The target is the bacterial toxin Y4kP: MKLRWTKRALAEIDAIFAYVSTDSPTAAERLALLIETKVQSLLDHPNLGRPGRVDGTREFVVTGTPYILPYRVRNGRVEILAVLHASQQWPDQL

The starting antibody Fv, numbered sequentially along each chain, is: VH: EVQLVESGGGLVQPGKSLKLSCEASGFDLEDYAMHWVRQAPGRGLESVAYISLSSRFIKYADAVKGRFTVSRDNAKNLLFLQMNILKSEDTAMYYCARASGGLAYWGQGTMVTVSS VL: DIQMTQSPSSLPASLGDRVTINCQASQDILDELNWYQQKPGKAPKLLIYYVDNLDDGVPSRFSGSGSGRDSSFTISSLESEDIGSYYCQQGLDRPFTFGPGTKLEIK

Every structure and binding outcome described here is a computational prediction, not a measurement.

The first trial makes the swap heavy p.Ala33Asp in CDR-H1, where the alanine backbone hydrogen-bonds to target Gln40. This variant is predicted to bind better and becomes the baseline, the best design so far. Aspartate keeps the backbone bond and adds a side-chain hydrogen bond and packing with target Gln40. These gains apparently outweigh the like charge of nearby target Glu36, which loses its hydrogen bond with heavy Tyr50.

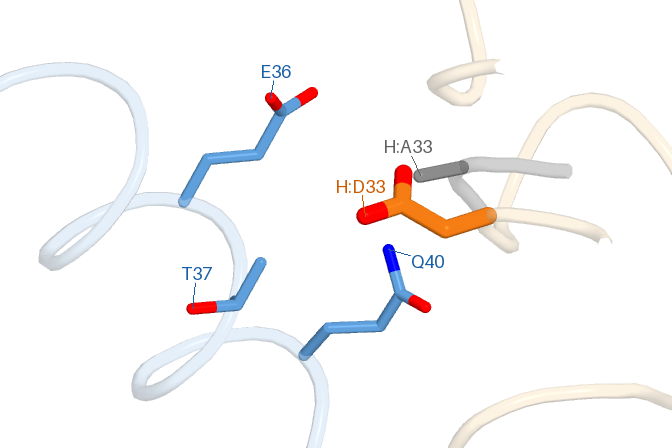
Heavy p.Ala33Asp is shown with the old side chain in gray, the new in orange, and target Glu36, Thr37 and Gln40 in blue. Here and below, any dashes link polar atoms that lie close in one sampled model; a bond that most other predictions lack is treated as absent in the text.

The second trial combines heavy p.Asp33Leu, p.Phe57Tyr and p.Tyr105Asn. The aspartate bonds to target Gln40, the phenylalanine lies against target Glu29 and Leu33, and the tyrosine grazes target Asp44. Relative to the baseline, predicted affinity is greatly lowered. No reliable binding arrangement emerges. Leucine cannot supply the side-chain hydrogen bond, which may contribute, but the swaps cannot be judged separately.

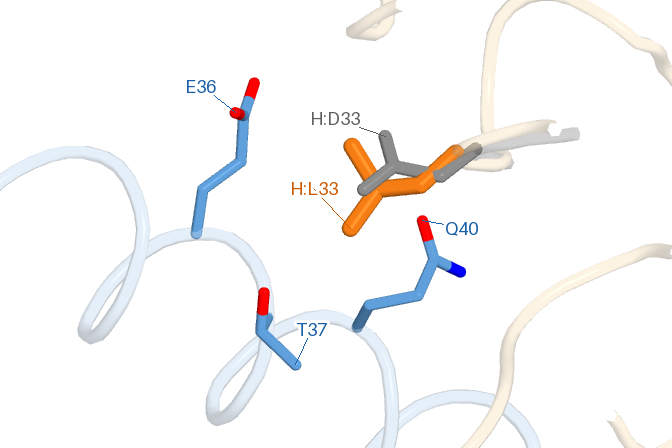
Heavy p.Asp33Leu is shown with target Glu36, Thr37 and Gln40.

The third trial introduces light p.Asp31Asn in CDR-L1, where aspartate forms a salt bridge with target Lys38 and both hydrogen-bonds to and rests against target Thr63. With this swap, modelled binding appears diminished. Asparagine holds no lasting contact. Since the two side chains are similar in size, the negative charge is probably what secures this residue beside the lysine.

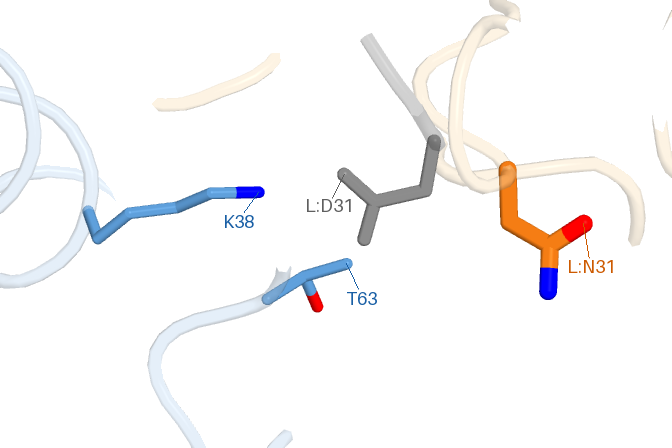
Light p.Asp31Asn is shown with target Lys38 and Thr63.

The fourth trial, heavy p.Asp31Phe, replaces a CDR-H1 aspartate that lies along target Lys2 and pairs with its charge. The result is that predicted binding deteriorates. Phenylalanine still touches the lysine but cannot form a salt bridge, and neighbouring heavy Glu30 loses its own bridge to it. Nonpolar contact seems a poor substitute for charge pairing here.

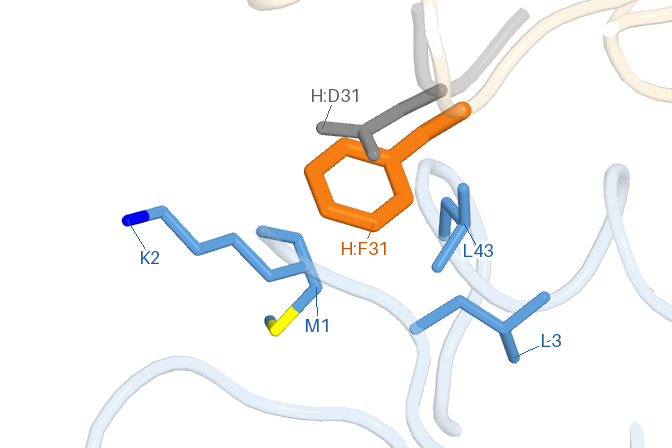
Heavy p.Asp31Phe is shown with target Met1, Lys2, Leu3 and Leu43.

The fifth trial joins heavy p.Leu53His with light p.Asp55Glu and p.Arg94Gln. The CDR-H2 leucine rests on target Glu36, the CDR-L2 aspartate only just reaches target His45, and the CDR-L3 arginine contacts target Thr37. The predictions point to a probable gain in affinity, and all three swaps enter the baseline. Histidine hydrogen-bonds to target Glu36, the longer glutamate replaces light Tyr49 in bonding to target His45, and glutamine settles against target Leu33. Heavy Asp31 gains a backbone bond to target Gln40, and heavy Tyr32 bonds to the backbone of target Met1, although heavy Asp33 loses its side-chain bond. Better polar pairing is a plausible cause, but no single swap can be credited.

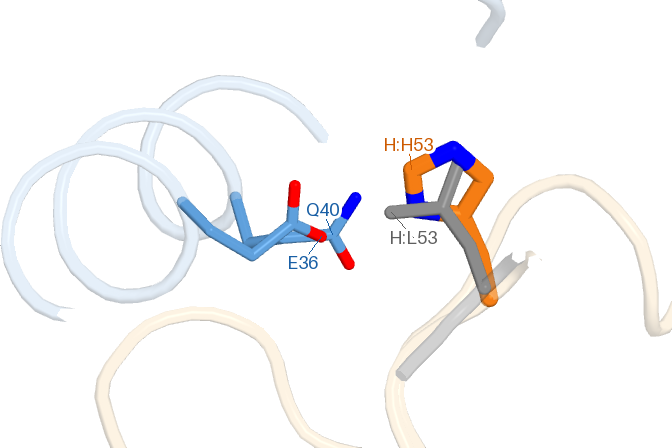
Heavy p.Leu53His is shown with target Glu36 and Gln40.

The sixth trial makes heavy p.Asp31Glu, p.Phe57Ile and p.Lys59Asp. The aspartate engages target Lys2 and Gln40, the phenylalanine covers target Ala32, Leu33 and Glu36, and the lysine touches target Leu33. This variant is predicted to bind far worse. Its placement is too uncertain for contacts to be assigned. Losing an aromatic face and adding negative charge near an acidic stretch of target helix could both contribute.

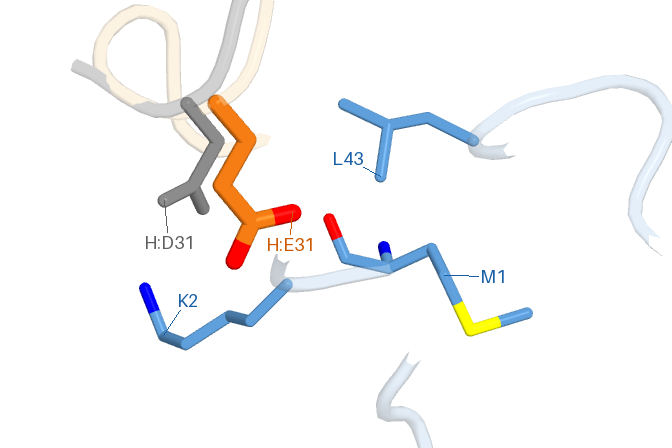
Heavy p.Asp31Glu is superimposed on the earlier design's pose, with target Met1, Lys2 and Leu43.

The seventh trial tests heavy p.Tyr32Leu in CDR-H1, where tyrosine hydrogen-bonds to the backbone of target Met1 and leans on target Leu43. Computed affinity falls below that of the baseline. Leucine contacts target Gln40 and Leu43 but cannot make the hydrogen bond, and heavy Asp31 loses its backbone bond to target Gln40. Bonds regained by heavy Asp33 and light Tyr49 apparently fail to compensate.

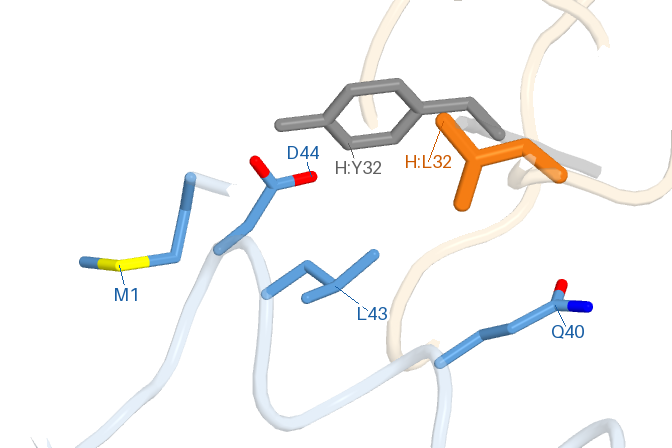
Heavy p.Tyr32Leu is shown with target Met1, Gln40, Leu43 and Asp44.

The eighth trial combines heavy p.Ser54Asn with light p.Leu30Ser and p.Leu92Phe. The heavy serine has no stable target partner, light Leu30 rests on target Thr63, and light Leu92 brushes target Leu34. In their presence, modelled binding appears enhanced, and all three swaps are carried forward. Heavy Asn54 remains unengaged and light Ser30 still touches target Thr63. Light Phe92 covers target Thr63 and Gly64 while its backbone bonds to target Lys38, and light Glu32 takes over from light Asp31 in bonding to target Thr63. The ring's fit against this target loop may explain the gain, although its effect is not isolated.

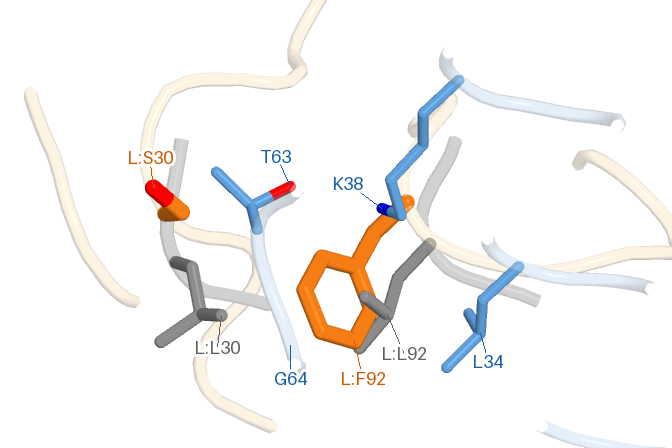
Light p.Leu92Phe and p.Leu30Ser are shown with target Leu34, Lys38, Thr63 and Gly64.

The ninth trial, heavy p.Tyr105Arg, alters a CDR-H3 residue in marginal contact with target Asp44. On balance, predicted binding deteriorates. Arginine finds no persistent partner, despite carrying a charge opposite to that aspartate's. So small a change in contacts does not explain the loss.

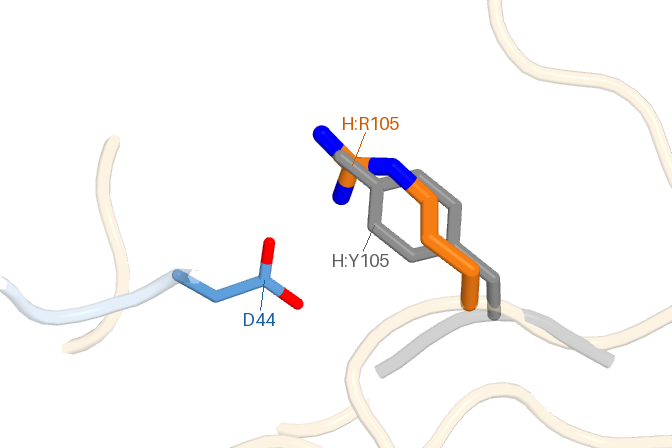
Heavy p.Tyr105Arg is shown with target Asp44.

The tenth trial makes heavy p.Ala99Gly in CDR-H3, where alanine scarcely meets target Gln40. The computed outcome is a probable gain in affinity, and the swap joins the baseline. Glycine itself only grazes target Asp44, but its neighbours change partners. Heavy Ser100 trades bonds to the backbone of target Gln40, Ser41 and Asp44 for one to that of target Thr37, and the backbone of heavy Gly101 bonds to target His45. Removing the methyl group may let the loop settle more comfortably against the helix.

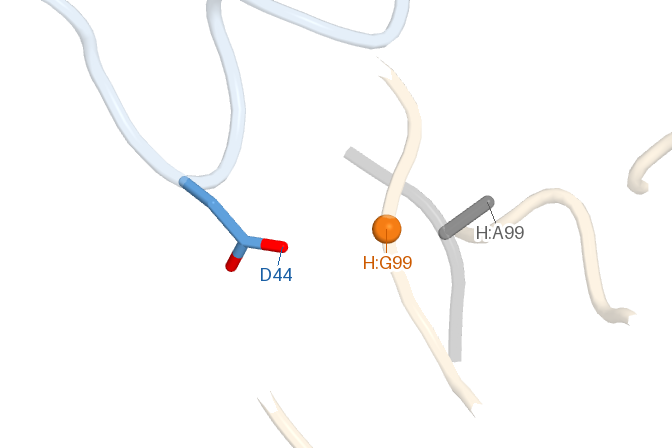
Heavy p.Ala99Gly is shown with target Asp44.

The eleventh trial brings together heavy p.Asp31Val, heavy p.Arg98Leu and light p.Glu55Tyr. The aspartate and arginine form salt bridges with target Lys2 and Asp44, respectively, and the glutamate hydrogen-bonds to target His45. This variant is expected to bind far worse. The complex cannot be modelled with confidence. Removing these polar anchors together is a likely cause, though their separate weights are unknown.

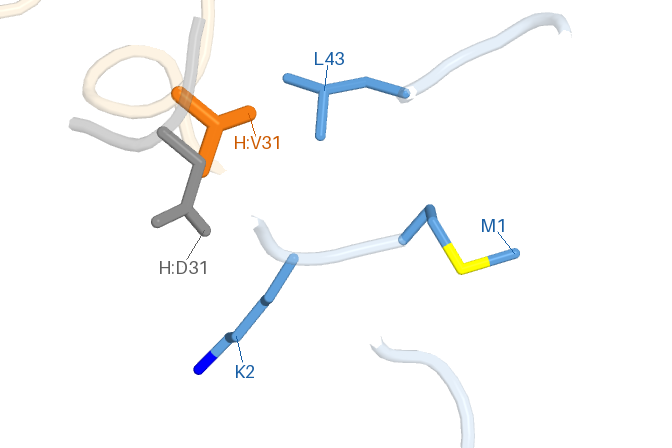
Heavy p.Asp31Val is shown with target Met1, Lys2 and Leu43.

The twelfth trial examines heavy p.His53Met, at a histidine that now only skims target Glu36 and Gln40. Against the baseline, predicted affinity is lowered. Methionine makes the same faint contacts, but heavy Arg56 loses a salt bridge with target Glu29, and heavy Asp33 and Tyr50 lose packing with target Glu36 and Leu33, respectively. The cost therefore seems indirect, arising from shifts in nearby residues.

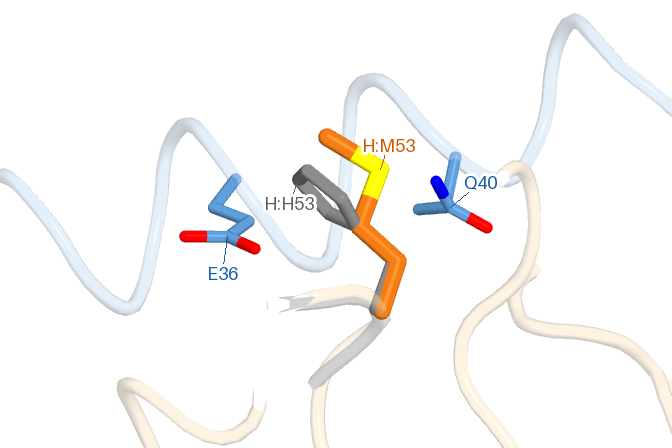
Heavy p.His53Met is shown with target Glu36 and Gln40.

The thirteenth trial comprises heavy p.Asp28Glu, heavy p.Gly101Phe and light p.Tyr49Val. The aspartate pairs with target Lys2, the glycine backbone bonds to target Ser41 and His45, and the framework tyrosine lies against target His45 and Leu48. With these swaps, modelled binding appears sharply diminished. Glutamate preserves the salt bridge, but phenylalanine merely presses on target Ser41, valine reaches only target His45, and heavy Asp33 loses its backbone bond to target Gln40. Added bulk in CDR-H3 and the missing framework ring may share responsibility.

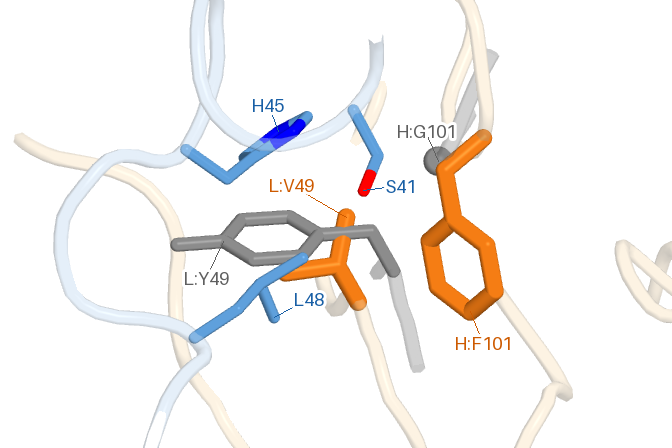
Light p.Tyr49Val and heavy p.Gly101Phe are shown with target Ser41, His45 and Leu48.

The fourteenth trial, light p.Asp93Gln, replaces a CDR-L3 aspartate that forms a salt bridge with target Arg30. Predicted binding holds roughly steady, and the baseline keeps its aspartate. Glutamine makes no sustained contact, suggesting that this bridge adds little, perhaps because water solvates the separated charges about as well.

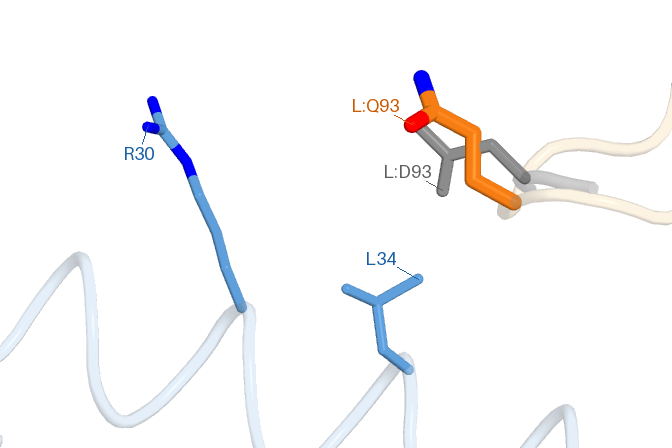
Light p.Asp93Gln is shown with target Arg30 and Leu34.

The fifteenth trial makes heavy p.Asp31Glu, p.Tyr32Phe and p.Gly99Ile. The aspartate engages target Lys2 and Gln40, the tyrosine meets target Met1 and Leu43, and the glycine brushes target Asp44. The predictions indicate a probable loss in affinity. Glutamate moves its salt bridge to target Arg4, and phenylalanine, lacking a hydroxyl, forfeits the bond to target Met1. Isoleucine hardly reaches target Gln40, and the CDR-H3 contacts gained with glycine give way to others made by heavy Ser100. The missing hydroxyl and added bulk are plausible causes, consistent with the earlier single swaps.

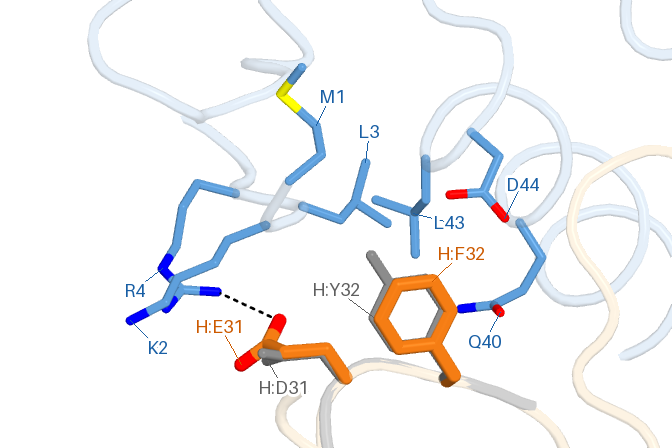
Heavy p.Asp31Glu and p.Tyr32Phe are shown with target Met1, Lys2, Leu3, Arg4, Gln40, Leu43 and Asp44.

The best design overall comes from the tenth trial and carries heavy p.Ala33Asp, p.Leu53His, p.Ser54Asn and p.Ala99Gly with light p.Leu30Ser, p.Asp55Glu, p.Leu92Phe and p.Arg94Gln. It is predicted to bind far better than the starting Fv, through a confidently modelled interface.

Its sequence is: VH: EVQLVESGGGLVQPGKSLKLSCEASGFDLEDYDMHWVRQAPGRGLESVAYISHNSRFIKYADAVKGRFTVSRDNAKNLLFLQMNILKSEDTAMYYCARGSGGLAYWGQGTMVTVSS VL: DIQMTQSPSSLPASLGDRVTINCQASQDISDELNWYQQKPGKAPKLLIYYVDNLEDGVPSRFSGSGSGRDSSFTISSLESEDIGSYYCQQGFDQPFTFGPGTKLEIK

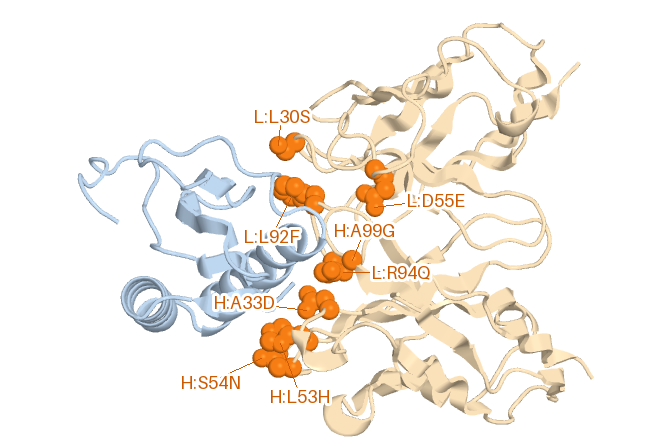
The final complex is shown with the target in pale blue, the binder in pale orange, and side chains that differ from the start as orange spheres.

Against Y4kP, the predictions favor a binder that matches the toxin's charges. Heavy Asp28 and Asp31 meet target Lys2, light Glu32 meets target Lys38, and heavy Arg56 and Arg98 meet target Glu29 and Asp44, respectively. Aspartate is also preferred at light position 31 and, beside target Gln40, at heavy position 33. Light Glu55 offers target His45 a hydrogen-bond partner, and histidine fares better than methionine at heavy position 53.

Aromatic residues supply much of the modelled packing: heavy Tyr32 on target Leu43, with its hydroxyl reaching target Met1, heavy Tyr50 and Phe57 on target Leu33, light Tyr49 and Tyr50 on target Leu48, and light Phe92 on target Thr63 and Gly64. In CDR-H3, the predictions favor small residues at heavy positions 99 to 101, which appear to allow close hydrogen bonding to target Thr37, Ser41 and His45. They disfavor adding bulk there, removing the interface rings, or replacing the charged anchors with hydrophobic residues, although much of this evidence comes from combined swaps.